Engineer: The target is a bacterial J domain-containing protein: MRTFDEISAARRVLDLPVTATMREIKSQYRRLLAKWHPDRCSGADQQECAARTREIIAAYKVISRYCSEYEYSFAEDVAQRHLTPEEWWLRRFGNAPMWRDDNGTEE

The starting binder is: SSDKEKLRAMKSELRELAEEAEDETVKQLLEANIDLAEDMIELIEETDEEDMELFQLAYSIVLSFGRRAAAAANQ

A model of the two together, with the target as the first chain:
Amino acid sequence: MRTFDEISAARRVLDLPVTATMREIKSQYRRLLAKWHPDRCSGADQQECAARTREIIAAYKVISRYCSEYEYSFAEDVAQRHLTPEEWWLRRFGNAPMWRDDNGTEE
Amino acid sequence: SSDKEKLRAMKSELRELAEEAEDETVKQLLEANIDLAEDMIELIEETDEEDMELFQLAYSIVLSFGRRAAAAANQ
Repeated sequence: MRTFDEISAARRVLDLPVTATMREIKSQYRRLLAKWHPDRCSGADQQECAARTREIIAAYKVISRYCSEYEYSFAEDVAQRHLTPEEWWLRRFGNAPMWRDDNGTEE
Repeated sequence: SSDKEKLRAMKSELRELAEEAEDETVKQLLEANIDLAEDMIELIEETDEEDMELFQLAYSIVLSFGRRAAAAANQ
């Protein structure tokens, strides 16, 4: 089982923001593999490049496993958290709207 | 699988070269590549890789590092 510290360290190795899509994660992985590719390493740098590549592969393994094992919720209350602003407004204020048309808000 | 067998063969060759290496820099290079090969073997054994293109990219890079390390040791 992965801890937060392990996931956070892997995120930093991949130079990812605190939120990212799977597409962005794969794109960053590919970029880092290319950056440290053996074709870009000479003599004294070969050990560093291999070590960095090892870190990158290990970090992607941690992140991709976290994503694949993530438990999505399909509960009604979680689904309602994705309400549009209009839907949220109607649920909160539907019976007695608090409303100021001249407050710079579009009607 | 054939990919795992290739990695094990490469790892075995690197280990033999590291045992015989007199140059500490060459020995460290070989050991770094042994570690990299071990991590790739473990990745293959988990068998839950969803993106074969990215897997093949990483696999080919690991083999390339190993070949270069072996070449450096044989100079």

Analyst: All structures and binding outcomes here are computed predictions, not laboratory measurements.

Engineer: What does the swap L54M, in the binder's third helix, do?

Analyst: Predicted affinity falls sharply. The leucine rests against target K26, Y29 and R30, whereas the methionine variant cannot be placed on the target with confidence. Both residues are hydrophobic, so the site may prefer leucine's compact, branched shape to a longer, flexible chain. The starting design remains the current lead.

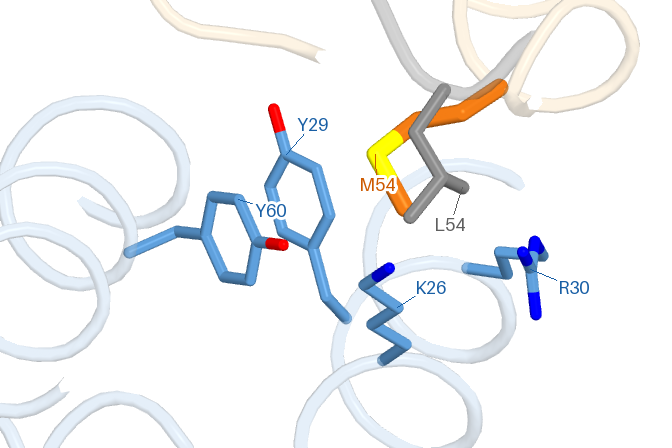
Binder swap L54M beside target K26, Y29, R30 and Y60, with the old side chain gray, the new one orange and target residues blue. Each close-up shows one of several predicted models, with close polar atoms joined by dashes; the text follows the consensus of the predictions, so the two can differ.

Engineer: How about L29P/E53Q, in the binder's second and third helices?

Analyst: The pair is predicted to be very harmful and is dropped. Binder L29 lies against target Q46 and Q47, and binder E53 forms a salt bridge with target R30; the variant has no reliable pose. Proline tends to disrupt helices, and glutamine lacks the charge for that bridge, so either could be responsible.

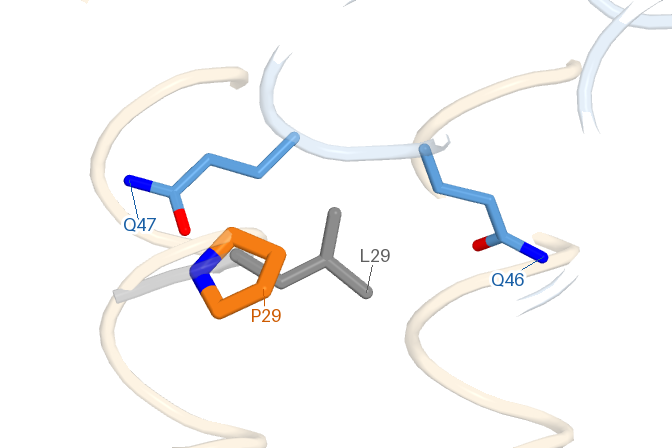
Binder L29P near target Q46 and Q47, with the variant laid onto the earlier pose.

Engineer: And L43H/G66V, in a binder loop and the third helix?

Analyst: Predicted affinity rises, making this the current lead. Binder L43 leans on target K61, while the histidine only grazes target I57 and K61. Neither glycine nor valine at 66 keeps steady contact with the target. Elsewhere, binder L36 gains contact with target A50. Replacing a flexible glycine might steady the helix, but the contacts offer no clear explanation, and neither swap can take sole credit.

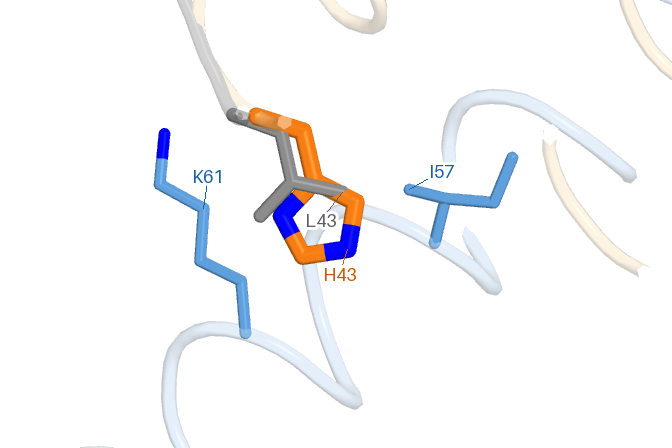
Binder L43H beside target I57 and K61.

Engineer: What happens with F65W/R68K in the binder's third helix?

Analyst: Predicted affinity is about the same, so the current lead stays. Binder F65 sits among target P38, C49, A50 and T53. Tryptophan keeps these, adds target H37, C41 and Q46, and hydrogen-bonds to target T53 and the W36 backbone. Binder R68 lies on target P38, hydrogen-bonds to its backbone and forms a salt bridge with target D39. Lysine loses that bridge, but bonds to the target's P38 and C41 backbones and touches Q46. Binder E53 also regains its bridge to target R30, while binder L36 leaves target A50. The gains and losses may cancel.

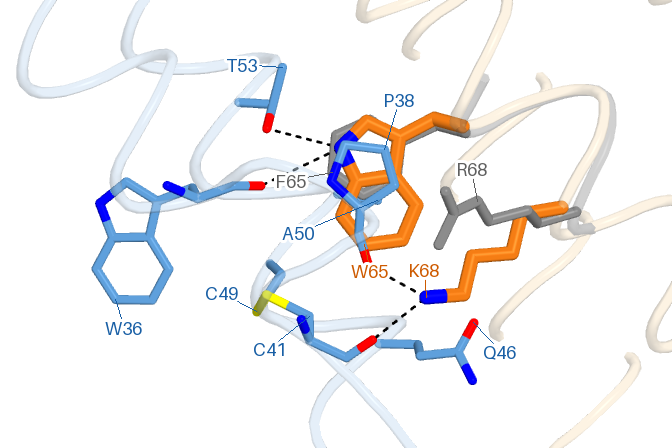
Binder F65W/R68K among target W36, P38, C41, Q46, C49, A50 and T53.

Engineer: What about L29N in the binder's second helix?

Analyst: It is predicted to be harmless, but brings no gain and is not kept. Leucine's packing against target Q46 and Q47 gives way to a hydrogen bond with the Q47 backbone. A polar contact can apparently substitute at this polar patch.

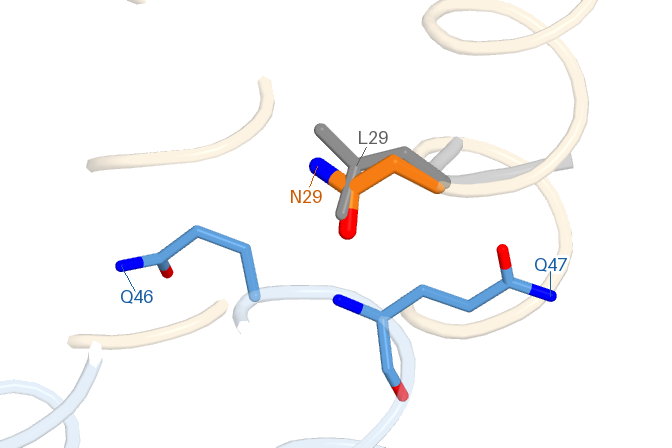
Binder L29N next to target Q46 and Q47.

Engineer: How does the binder fare with D35S/R68N?

Analyst: Predicted affinity falls, and the pair is discarded. Binder D35, in the second helix, forms a salt bridge with target R54; serine still touches that arginine but has no charge to pair with it. Asparagine at binder 68 trades target P38 and D39 for a hydrogen bond to target Q46. Lost charge pairing is a plausible cause, though this round cannot separate the swaps.

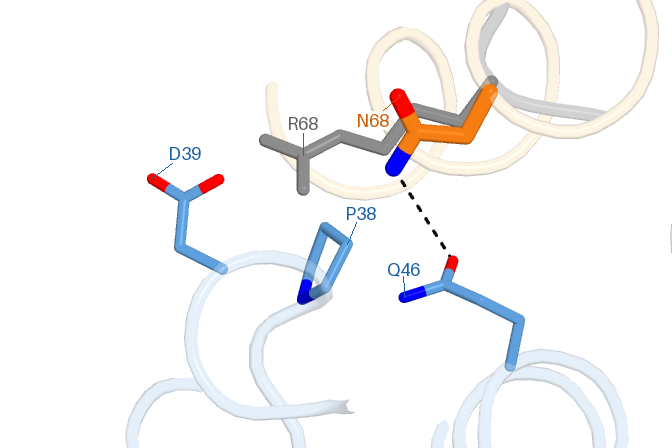
Binder R68N with target P38, D39 and Q46.

Engineer: And E24K, near the start of the binder's second helix?

Analyst: This swap is predicted to be helpful and joins the current lead. Neither side chain makes lasting contact with the target, so contacts do not explain the gain. Reversing the charge might act indirectly, through the binder's own electrostatics.

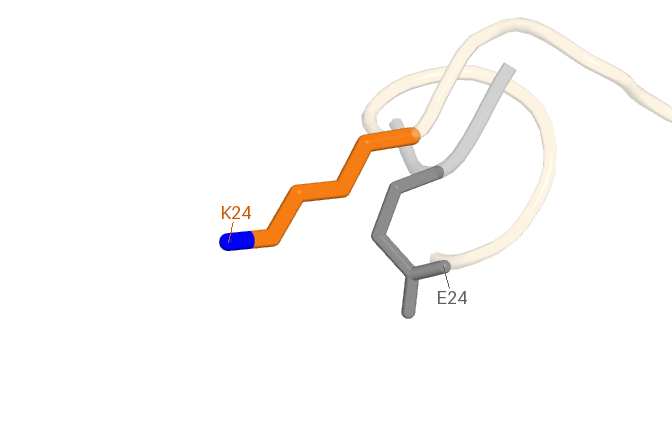
Binder E24K, with no target residue close enough to be drawn.

Engineer: What does S64E do in the binder's third helix?

Analyst: Predicted affinity holds steady, and serine stays. It just brushes target P38, while the longer glutamate settles against that proline. The closer contact brings no evident benefit, perhaps because proline offers the acid no charged partner.

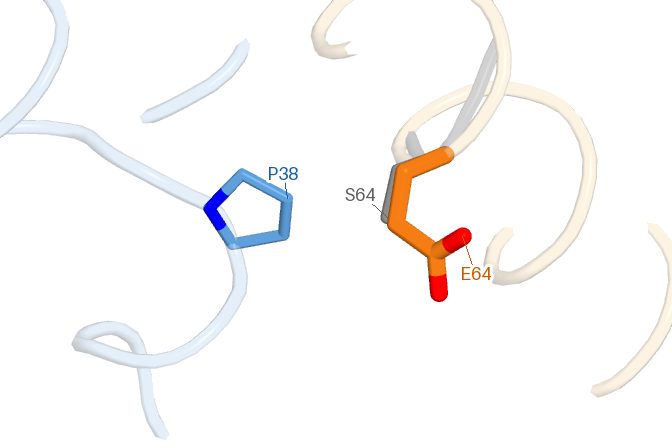
Binder S64E beside target P38.

Engineer: What about N33L in the binder's second helix?

Analyst: Predicted affinity rises sharply, and this becomes the current lead. The asparagine only skims target A50, whereas leucine nestles against target I57, and the binder shifts its pose. Binder D23 and T25 gain hydrogen bonds to target Q47, and T25 also meets target A50. Binder L29 leaves target Q46 and Q47, and binder D35 no longer rests on target R54. Matching leucine with a hydrophobic isoleucine probably favors the new arrangement, with the benefit spread across the interface.

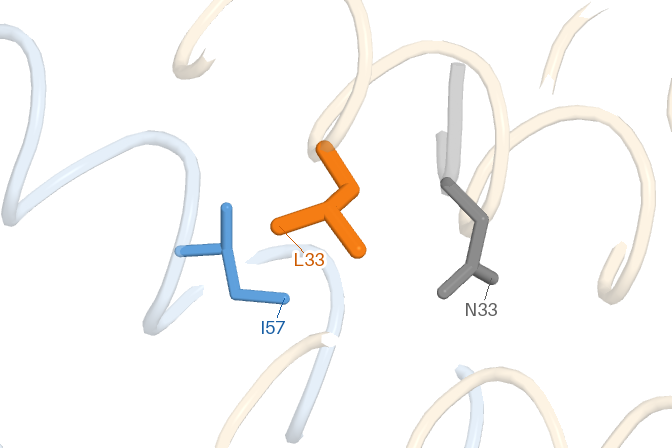
Binder N33L beside target I57, with the old binder laid onto the new pose.

Engineer: What if the binder's charge at 68 is reversed, with R68D?

Analyst: That is predicted to be harmless, though it is not carried forward. Aspartate gives up arginine's contacts with target P38 and D39 and hydrogen-bonds to target Q46. The salt bridge therefore looks dispensable in this design.

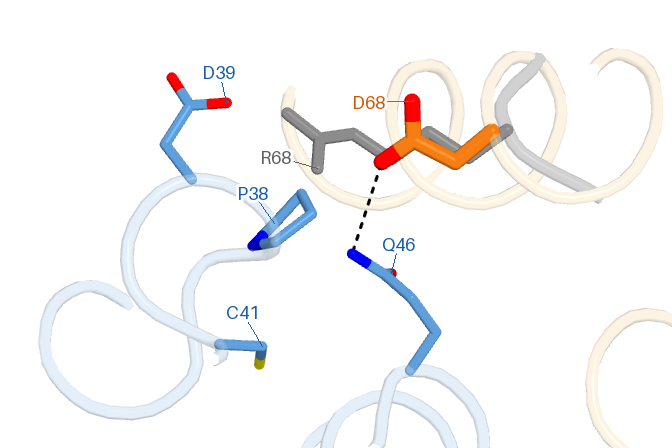
Binder R68D near target P38, D39, C41 and Q46.

Engineer: And K11F/R68K in the binder?

Analyst: Predicted affinity barely moves, so the current lead stands. Position 11, in the first helix, has no steady target contact with either residue. Lysine at 68 preserves the positive charge, the bridge to target D39, and the packing and backbone hydrogen bond with target P38.

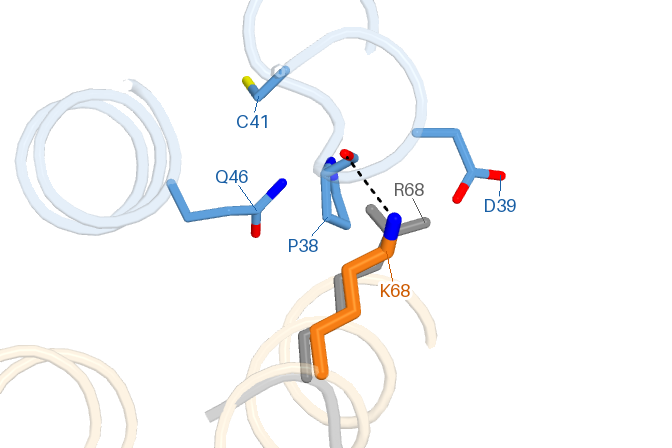
Binder R68K with target P38, D39, C41 and Q46.

Engineer: How does D23N, in the loop before the binder's second helix, turn out?

Analyst: It is predicted to be neutral and is left out. Aspartate and asparagine both hydrogen-bond to target Q47, an uncharged partner that does not require an acid.

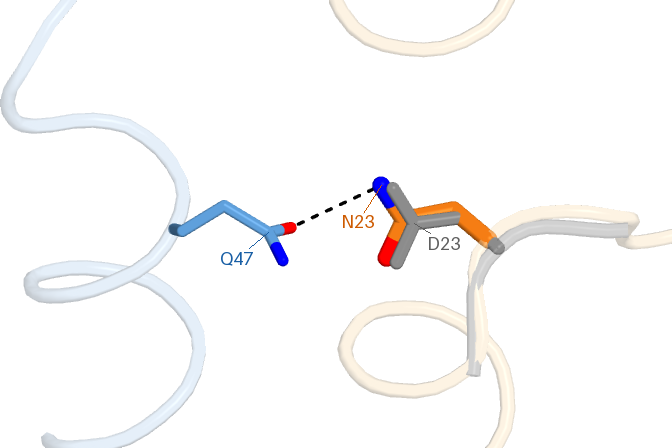
Binder D23N beside target Q47.

Engineer: What does D35F do in the binder's second helix?

Analyst: Predicted affinity is essentially unchanged, and aspartate stays. In the shifted pose, binder D35 makes only glancing contact with target K61. Phenylalanine lies against that lysine, but the added packing seems to contribute little.

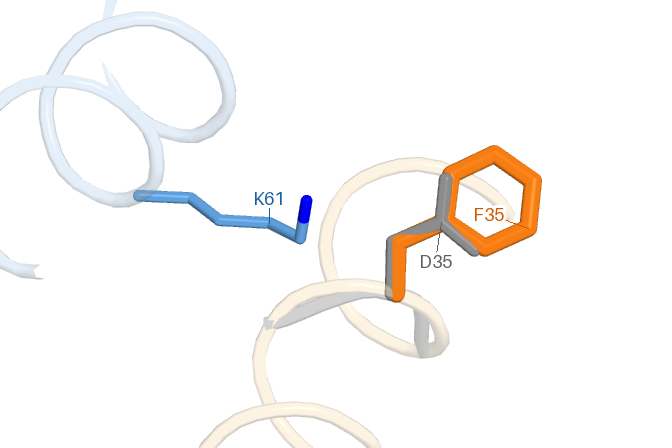
Binder D35F beside target K61.

Engineer: What about Q28W/R68H, in the binder's second and third helices?

Analyst: Together they are predicted to be harmless, with no gain to keep. Tryptophan at 28, like glutamine, hardly reaches target R54 despite its bulk. Histidine at 68 touches target P38 and Q46 but loses arginine's hydrogen bond and salt bridge, again suggesting a tolerant position.

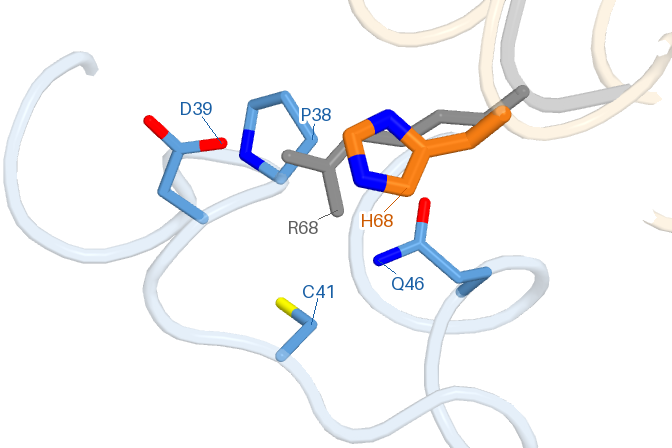
Binder R68H near target P38, D39, C41 and Q46.

Engineer: And binder R68N by itself?

Analyst: Predicted affinity stays level, and the current lead is retained. Asparagine exchanges target P38 and D39 for packing and a hydrogen bond with target Q46, while binder S64 settles against target P38. This points toward D35S as the cause of the D35S/R68N decline, but only tentatively, since the pose has changed between those rounds.

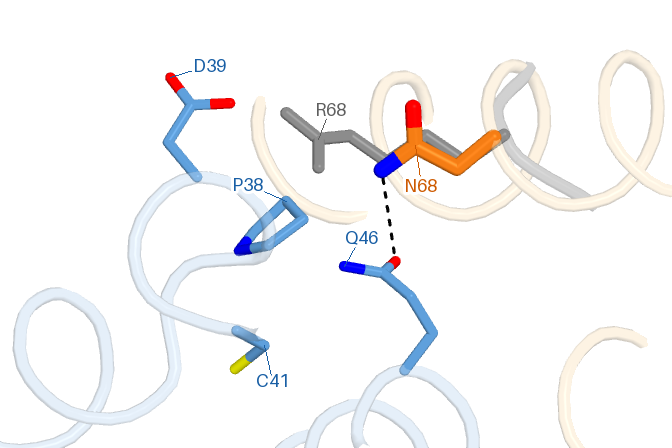
Binder R68N among target P38, D39, C41 and Q46.

Engineer: What comes of lengthening the binder's acid with D35E?

Analyst: The swap is predicted to be neutral and is not adopted. Where aspartate grazes target K61, glutamate lies against it and forms a salt bridge. Such a bridge may only repay the cost of displacing water and restraining flexible side chains.

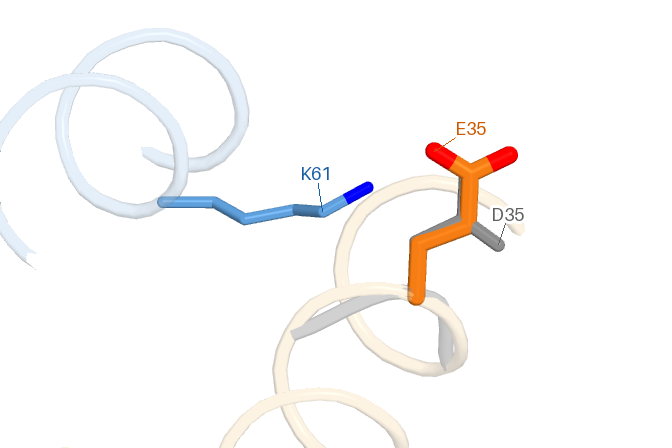
Binder D35E next to target K61.

Engineer: How about L54Y/R68V in the binder's third helix?

Analyst: Predicted affinity falls steeply, and the pair is rejected. Tyrosine keeps leucine's contacts with target Y29 and R30 but loses target K26. Valine gives up target P38 and D39 and merely brushes Q46. Binder H43 loses a hydrogen bond to target R65, while binder Q28 gains packing with target R54. Given the tolerance at 68 and the L54M result, a poor fit at 54 is the likelier cause, although neither swap is isolated.

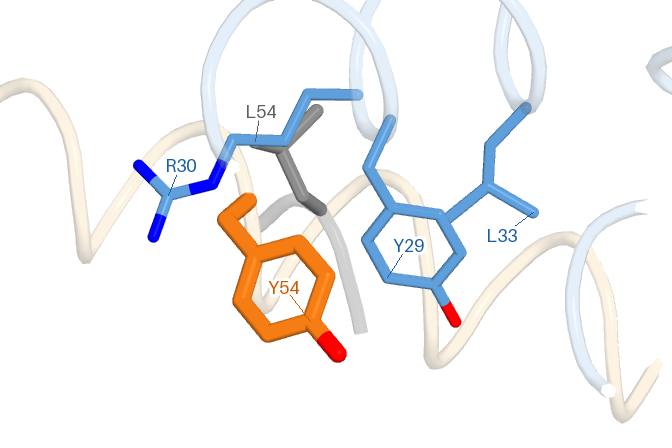
Binder L54Y near target Y29, R30 and L33, with the old binder laid onto the new pose.

Engineer: Which design comes out best overall?

Analyst: The one carrying E24K/N33L/L43H/G66V, with predicted binding far better than the start: SSDKEKLRAMKSELRELAEEAEDKTVKQLLEALIDLAEDMIEHIEETDEEDMELFQLAYSIVLSFVRRAAAAANQ

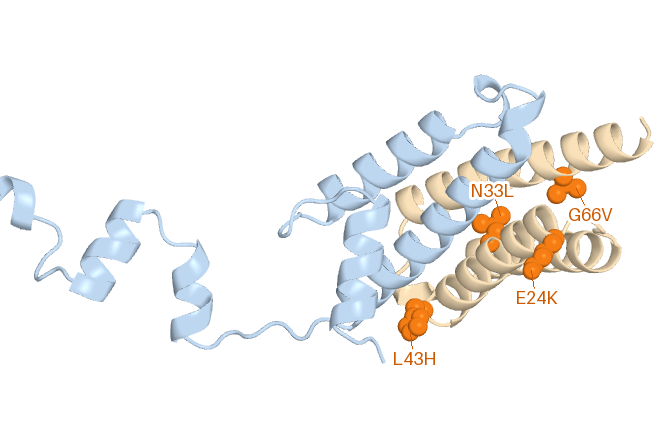
The final complex, with the target pale blue, the binder pale orange and side chains that differ from the start as orange spheres.

Engineer: So what does this target want from a binder?

Analyst: The predictions favor a well-fitted hydrophobic face across the binder's second and third helices. The clearest preferences are leucine at binder 33, against target I57, and leucine at binder 54, against target K26, Y29 and R30. Around them, binder L29 meets target A50, T53 and R54, and binder L36 meets target I57, Y60 and K61. Binder L57 and I61 cover target L33, and the aromatic binder F65 sits among target P38, C49, A50 and T53.

Polar partners border that face, though their individual worth is mostly untested. Binder D48, E50 and D51 offer acids to target K26 and R30, binder D39 and H43 engage target R65, and binder D23 and T25 hydrogen-bond to target Q47. The predictions also favor keeping binder K24 and the H43/V66 pair, for uncertain reasons.

In the final pose, binder 35 and 68 accept varied side chains without improvement. The predictions argue against methionine and probably tyrosine at binder 54, against L29P/E53Q, and, in the earlier pose, against removing the charges at 35 and 68 together.